# Review of a minibinder against an AbiEii/AbiGii family toxin

A helical glutamine sat in the middle of the binding site, within reach of both helices of a 63-residue minibinder. It belonged to the target, a bacterial nucleotidyl transferase of the AbiEii/AbiGii toxin family. All structures and binding outcomes here were computed, and none came from an assay.

Target sequence: MESHEFDEEEFFGAIERSGARALLIGRRALIAIGLPLVTFDYDYWVHIDDIERFNAALEALEHYPSVPPEEARKRGRYSIENGEHIDVMVARSKGTGDAALTFDEAWASREKVVFTERVSIAVPRAEDLVRTKRWASRNKDLADIQMIEAVLLQKKRGGAL

Starting binder: MSERERERLRERAQRAAKELTVEIEKLEERGFGEGASREIMEEYQRKKEEFGEVAYEYMKTLQ

Modelled complex:
Amino acid sequence: MESHEFDEEEFFGAIERSGARALLIGRRALIAIGLPLVTFDYDYWVHIDDIERFNAALEALEHYPSVPPEEARKRGRYSIENGEHIDVMVARSKGTGDAALTFDEAWASREKVVFTERVSIAVPRAEDLVRTKRWASRNKDLADIQMIEAVLLQKKRGGAL
Amino acid sequence: MSERERERLRERAQRAAKELTVEIEKLEERGFGEGASREIMEEYQRKKEEFGEVAYEYMKTLQ
């Protein structure tokens, strides 16, 4: 009998093994780097040329994209559903001013977060995660930004000797 | 380093996050002003510092 529950190790593992350039963003990324938050949503920023590879990895787990890759490229975003809601952004860049960021910049500075002995998660560095939160700038995003900044300040103090 | 100690630290960090969120909401409702806003700003800064300290300690236990 098929399990109804979502398996995060299987999910993150499939993405890692796919070879797609995929960055976990949003609150789940904040949880992955250690912030004590709760969310039921997953947000990804995937390289626009890797949509098919990303989708194929998740379709193998019966998670299906909302639109075909060509429509996803046109829109710059899409979703994947199977009990869990996964928002996927595929734009090459987003934001303006201090929040401006390209995928290639975020990817180059990414961190690998160990999830299990077998699975790691690619996550933008904390400063870039702040930029992604500024794109929407809702009240909840502003609180998340303050939390990230508070941790970055403590990290800077510890590293400054 | 025990799982139980790590869980207690996570819970403390979650409480600090909730308290900081309350202070952020107060700032958003009041904005900046004279006396009362100063008190809210000072409490916000204290809660932000407290959160940062606990959250960073928890994050170090994760690697």

That glutamine, target Q146, met binder I24, Y44 and K48. The binder's first helix ran past target P36, M147, A143 and N139, while its second covered target loop residues G34 to P36 and formed salt bridges to target E149 and R157. Each candidate made replacements in the template, meaning the best binder up to that point, and was compared with it.

## Candidate 1: G33D/R38E/E53R

Binder G33, in the loop, and R38, on the second helix, had no lasting target contact, while E53 grazed target Q154. Predicted binding, given these replacements, stayed about level, and the template was kept. R53 also only grazed Q154, and the others stayed off the interface, which probably explained the indifference to charge.

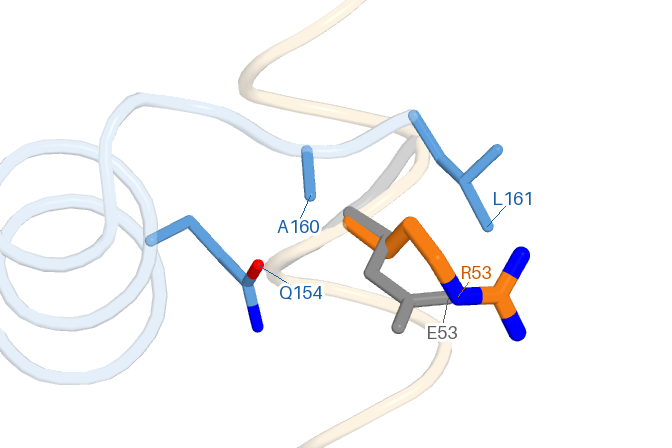
E53R beside target Q154, A160 and L161, with the old side chain gray, the new one orange and target residues blue. Throughout, dashed lines are the polar contacts of just the one model drawn; the description keeps to bonds found in a majority of the models.

## Candidate 2: A17P/G52I/Y56W

Binder A17 rested on target M147, G52 skimmed target A150, V151 and Q154, and Y56 lay against target Q154 and K155. The variant was predicted to be less able to bind. No reliable pose emerged; proline may have disturbed the first helix, or the larger side chains may have crowded the target.

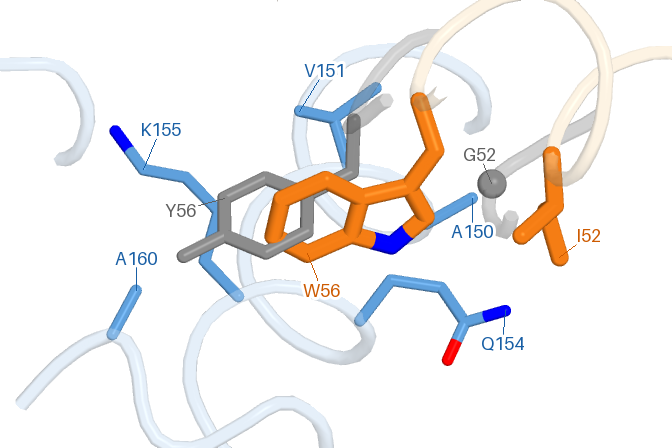
Y56W and G52I with target A150, V151, Q154 and K155.

## Candidate 3: R10K/E53R/Y58K

Binder R10 and E53 brushed target P36 and Q154 respectively, and Y58 leaned on target G34. Introducing the replacements brought a steep decline in computed binding. The binder could not be placed with confidence, perhaps because lysine covered the target loop less well than an aromatic ring.

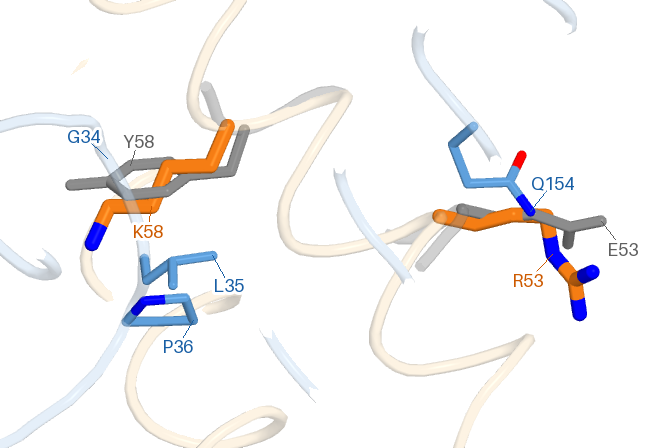
Y58K and E53R with target G34, L35, P36 and Q154.

## Candidate 4: I24V/Q45R/E53R

Binder I24, on the first helix, sat against target A143 and Q146; Q45 had no regular partner, and E53 grazed target Q154. Predicted binding rose sharply, and this candidate became the template.

V24 kept the old contacts and added target L142, R53 settled against target Q154, and binder T21 reached target A143. Valine, one carbon smaller, may have let the helix seat closer, though no replacement was isolated.

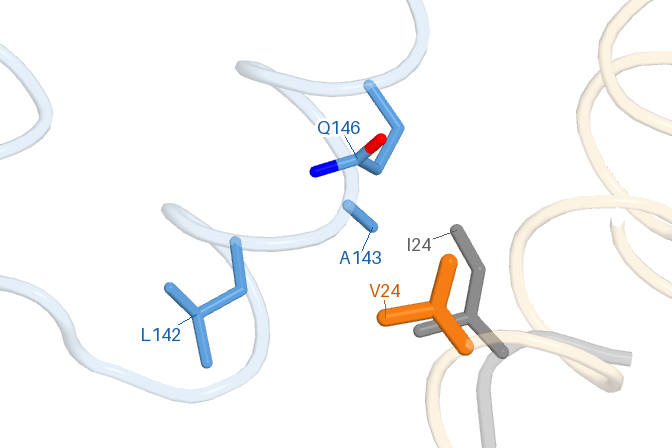
I24V with target L142, A143 and Q146.

## Candidate 5: F32W/R38E

Binder F32 just reached target Q146 from the loop, and R38 lay off the interface. The variant was expected to be better able to bind and became the template. W32 rested against Q146, while E38 found no partner. The broader ring plausibly helped by covering the glutamine, although the charge reversal could have contributed.

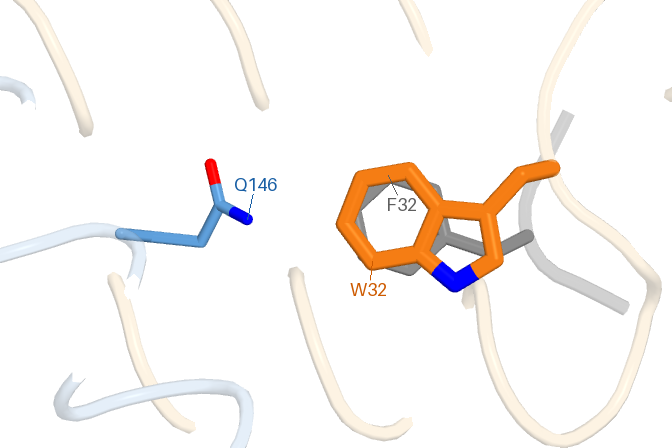
F32W with target Q146.

## Candidate 6: K48L/E49L/M59D

Binder K48 lay along target Q146 and A150, hydrogen-bonding to Q146 and forming a salt bridge with target E149. Binder E49 hydrogen-bonded to target Q154 and paired with target R157, while M59 nestled against target G34, L35 and V151. The replacements produced a large decline in predicted binding, with no dependable pose. Leucine could not supply those polar bonds, and aspartate probably suited methionine's nonpolar patch poorly.

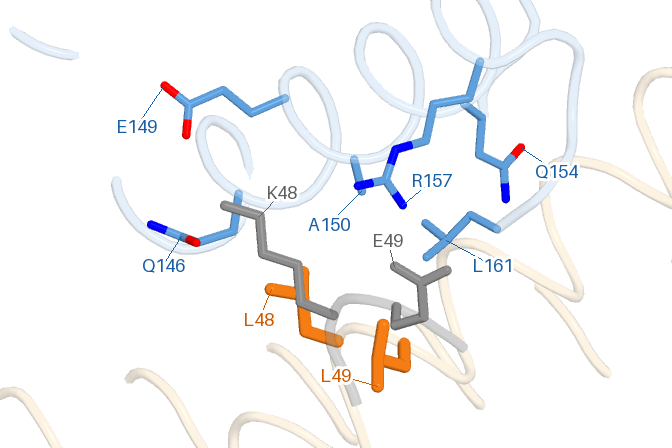
K48L and E49L with target Q146, E149, Q154 and R157.

## Candidate 7: E49I/Y56D

Binder E49 engaged target Q154 and R157, and Y56, two turns along, covered target Q154 and K155. Modelled binding dropped heavily, and the placement was uncertain. Losing the salt bridge, the aromatic surface or both was a likely cause, and an acid near target K155 evidently did not compensate.

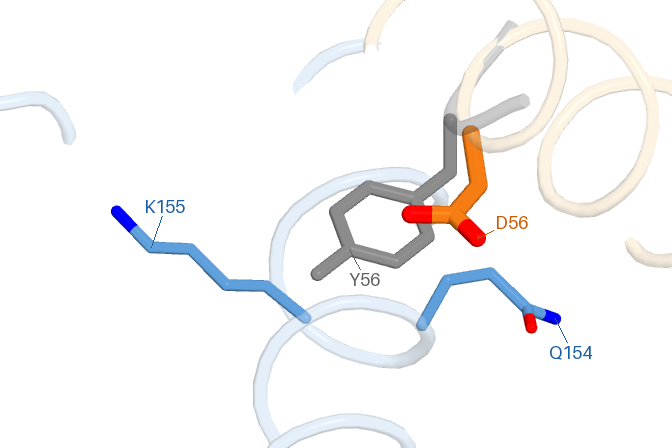
Y56D, overlaid on the template's pose, with target Q154 and K155.

## Candidate 8: K48R/Y58K/L62I

Binder K48 bonded to target Q146 and E149, while Y58 and L62 lightly touched target G34. The variant was predicted to be far less able to bind, and its contacts could not be trusted. Arginine preserved the charge, so its different shape may have mattered, but Y58K, shared with candidate 3, was equally suspect.

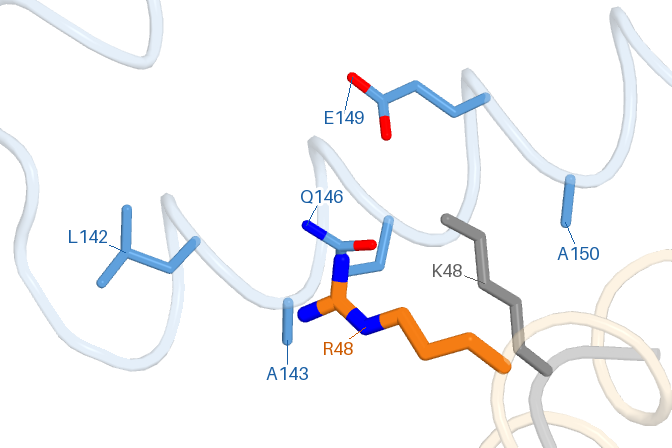
K48R, overlaid on the template's pose, with target Q146, E149 and A150.

## Candidate 9: T21F/V24F/E49N

Binder T21 and V24 shared target A143, V24 also met target L142 and Q146, and E49 held target Q154 and R157. Introducing the replacements gave a large decline in computed binding.

Both phenylalanines kept their predecessors' partners, but N49 only skimmed target L153, Q154 and R157. Binder E28 lost target N139 and L142, and W32 lost target Q146, although F51 gained target A150. The rings may have wedged this end of the binder away, compounding the loss of the salt bridge.

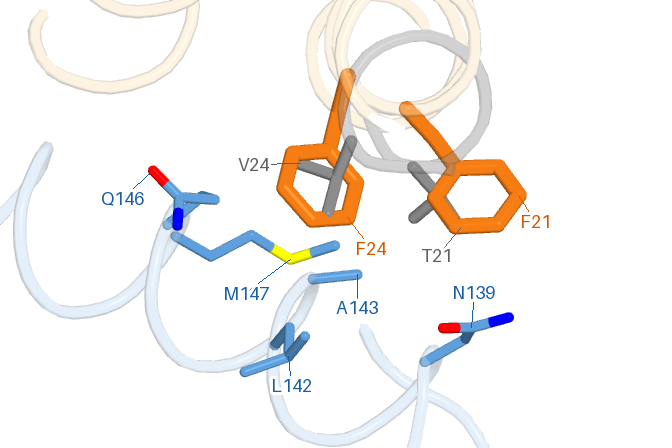
V24F and T21F with target N139, L142, A143 and Q146.

## Candidate 10: K48T/E49I/L62F

Binder K48 and E49 paired with target E149 and R157, and L62 brushed target G34. Predicted binding fell steeply, leaving no credible pose. Threonine and isoleucine removed the charges, and their branching near the backbone may also have strained the second helix.

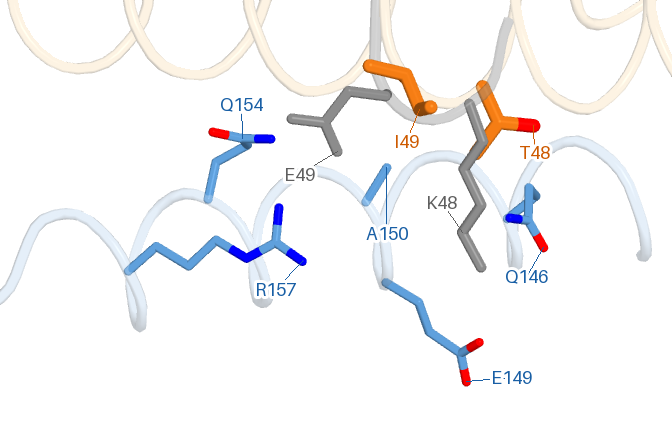
K48T and E49I with target Q146, E149, Q154 and R157.

## Candidate 11: A13S/E25V/K48E

Binder A13 sat on target P36, E25 had no persistent contact, and K48 bonded to target Q146 and E149. The variant was expected to be much less able to bind. Its position was unresolved, but a glutamate facing target E149 would plausibly have turned attraction into repulsion.

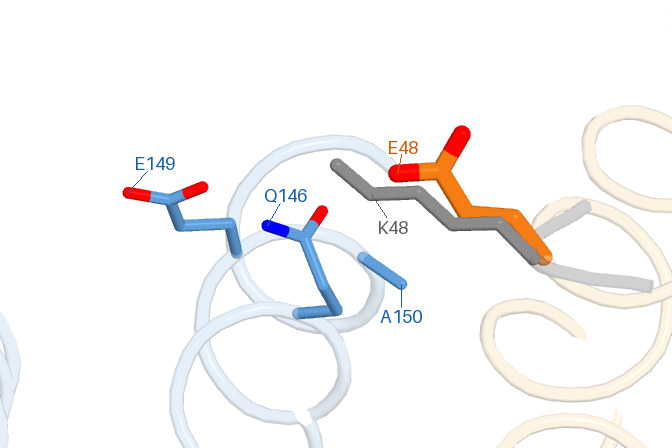
K48E with target Q146, E149 and A150.

## Candidate 12: A55E/Y56H/Y58F

Binder A55 grazed target P36 and V151, Y56 lay on target Q154 and K155, and Y58 skimmed target G34. The replacements brought a severe decline in modelled binding, without a reliable pose. Glutamate may have forced charge into a tight nonpolar space, and histidine offered less surface than tyrosine.

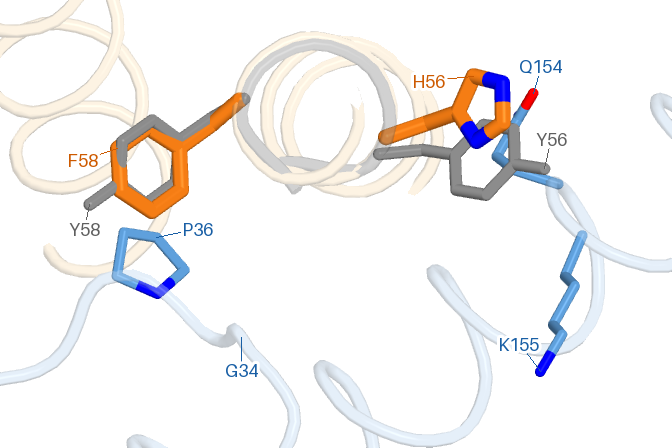
Y56H and Y58F, overlaid on the template's pose, with target G34, P36, Q154 and K155.

## Candidate 13: L20M/E49R

Binder L20 pressed against target Q146 and M147, and E49 bonded to target Q154 and R157. Computed binding dropped sharply, and the new contacts were uncertain. Arginine facing target R157 seemed a likelier cause than the mild change to methionine, though the two were not separated.

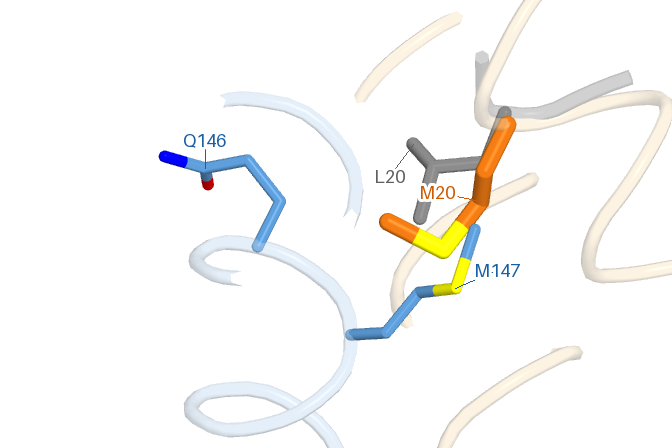
L20M with target Q146 and M147.

## Candidate 14: K48M/E49R/R53E

Binder K48 and E49 bridged to target E149 and R157, while R53 only brushed target Q154 in this template. The variant was predicted to be far less able to bind.

M48 still lay on target Q146 and A150 but made no polar bonds, and R49 found no lasting partner. E53 grazed target Q154, and binder F51 gained target A150. Nonpolar contact apparently could not stand in for the hydrogen bonds and charge pairs.

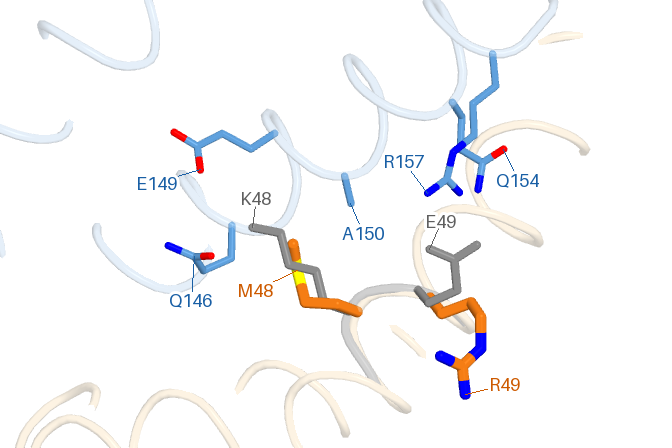
K48M and E49R with target Q146, E149, A150, Q154 and R157.

## Candidate 15: I40L/Y44F/V54L

On the binder's second helix, I40 and V54 lay off the interface, while Y44 rested on target Q146 and hydrogen-bonded to it. Introducing the replacements gave an improvement in predicted binding, and this candidate became the template.

F44 stayed against Q146 without the hydrogen bond, binder W32 no longer rested there, and neither leucine engaged the target. The contacts did not explain the gain; leucine's preference for helices may have steadied the binder itself.

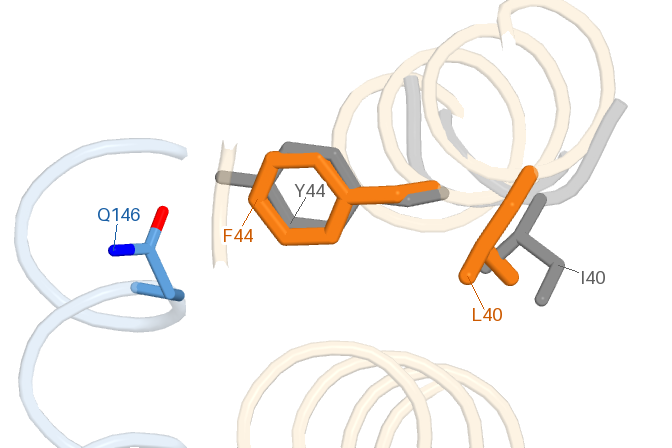
Y44F and I40L with target Q146.

## Candidate 16: A17L/K48M/E49R

Binder A17 sat against target M147, and K48 and E49 paired with target E149 and R157. Modelled binding dropped steeply, with no trustworthy pose. The charge changes shared with candidate 14 were a likely cause, so any crowding from leucine could not be judged.

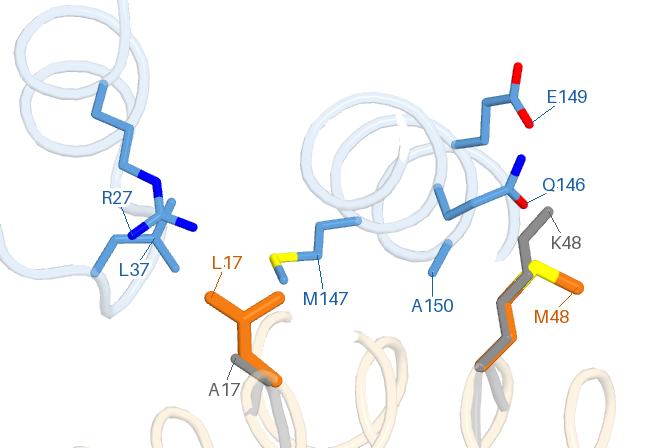
K48M and A17L, overlaid on the template's pose, with target Q146, M147, E149 and A150.

## Candidate 17: K48L/E49R

Binder K48 bonded to target Q146 and E149, and its neighbor E49 to target Q154 and R157. The variant was expected to be much less able to bind.

L48 kept only nonpolar contact with target Q146 and A150, R49 was disengaged, and binder F51 picked up target V151. With nothing else replaced, this was the clearest sign that the pair mattered, probably through its polar bonds.

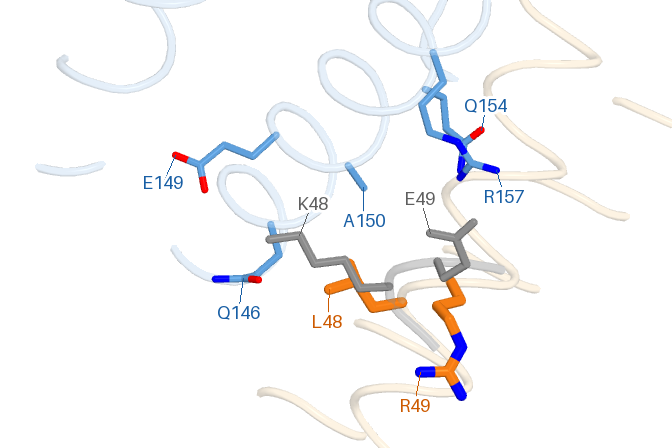
K48L and E49R with target Q146, E149, A150, Q154 and R157.

## Candidate 18: R10V/V24Y/R53Y

Binder V24 fitted against target L142, A143 and Q146, while R10 and R53 skimmed target P36 and Q154 respectively. The replacements led to a decline in computed binding.

Each new residue kept the old partners, and binder F51 gained target L37. However, binder E25, E28 and L62 lost target N139, L142 and G34 respectively. As in candidate 9, a ring at position 24 may have propped the helix away.

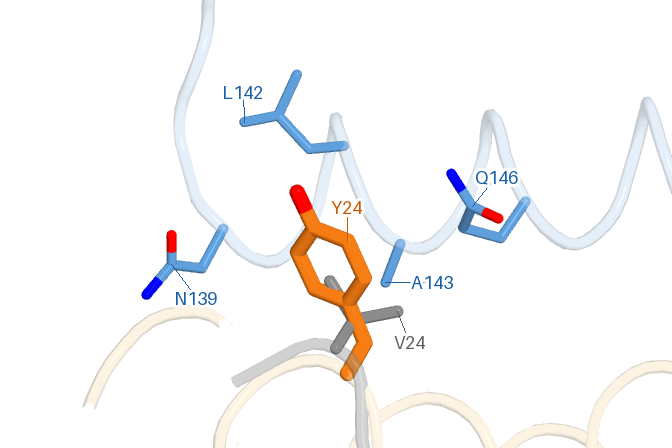
V24Y with target N139, L142, A143 and Q146.

## Candidate 19: R10T/A13M/L20Q

Binder R10 brushed target P36, A13 rested on it, and L20 covered target Q146 and M147. Predicted binding fell heavily, and no convincing placement was found. Methionine may have been too large beside the proline, or glutamine too polar against M147.

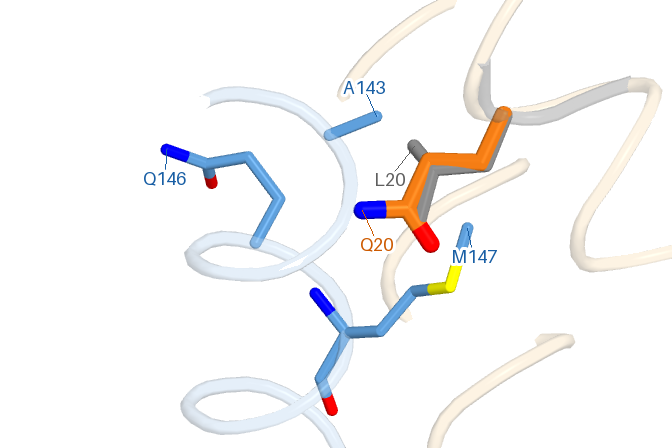
L20Q, overlaid on the template's pose, with target A143, Q146 and M147.

## The resulting design

Candidate 15 was the best overall and was predicted to bind far better than the start. It carried I24V/F32W/R38E/I40L/Y44F/Q45R/E53R/V54L, and its interface was modelled with confidence.

Final binder: MSERERERLRERAQRAAKELTVEVEKLEERGWGEGASEELMEEFRRKKEEFGRLAYEYMKTLQ

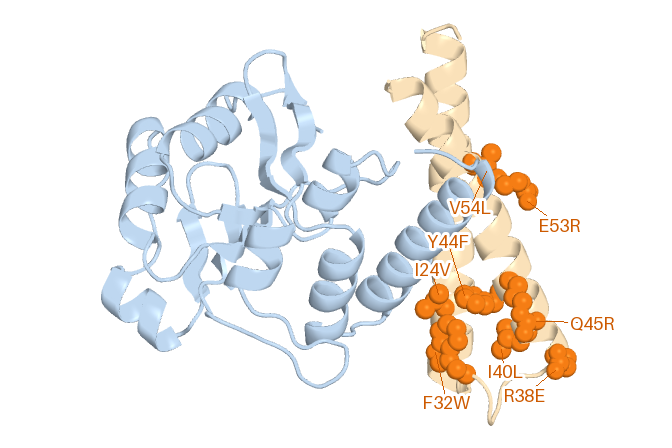
The final complex, with the target pale blue, the binder pale orange and side chains that differ from the start as orange spheres.

## What the predictions favored

On the binder's second helix, the predictions favored lysine at 48, facing target Q146 and E149, and glutamate at 49, facing target Q154 and R157. Every candidate that altered either was predicted to bind far worse, although neither was replaced alone. Binder position 44 could do without its hydrogen bond, with phenylalanine lying against target Q146.

On the first helix, they favored compact side chains, with valine at 24 against target L142, A143 and Q146, and threonine at 21. The best design also kept alanine at 13 against target P36, and alanine at 17 and leucine at 20 against target M147.

Toward the binder's end, it kept broad aromatic or nonpolar side chains: F51, Y58 and M59 around the target's G34 to P36 loop, and Y56 on target Q154 and K155. Because replacements came in groups, the cautions remained inferences. The predictions disfavored removing or reversing the charges at binder 48 and 49, rings at 24, proline within the first helix, and new charges at 55, 56, 58 or 59.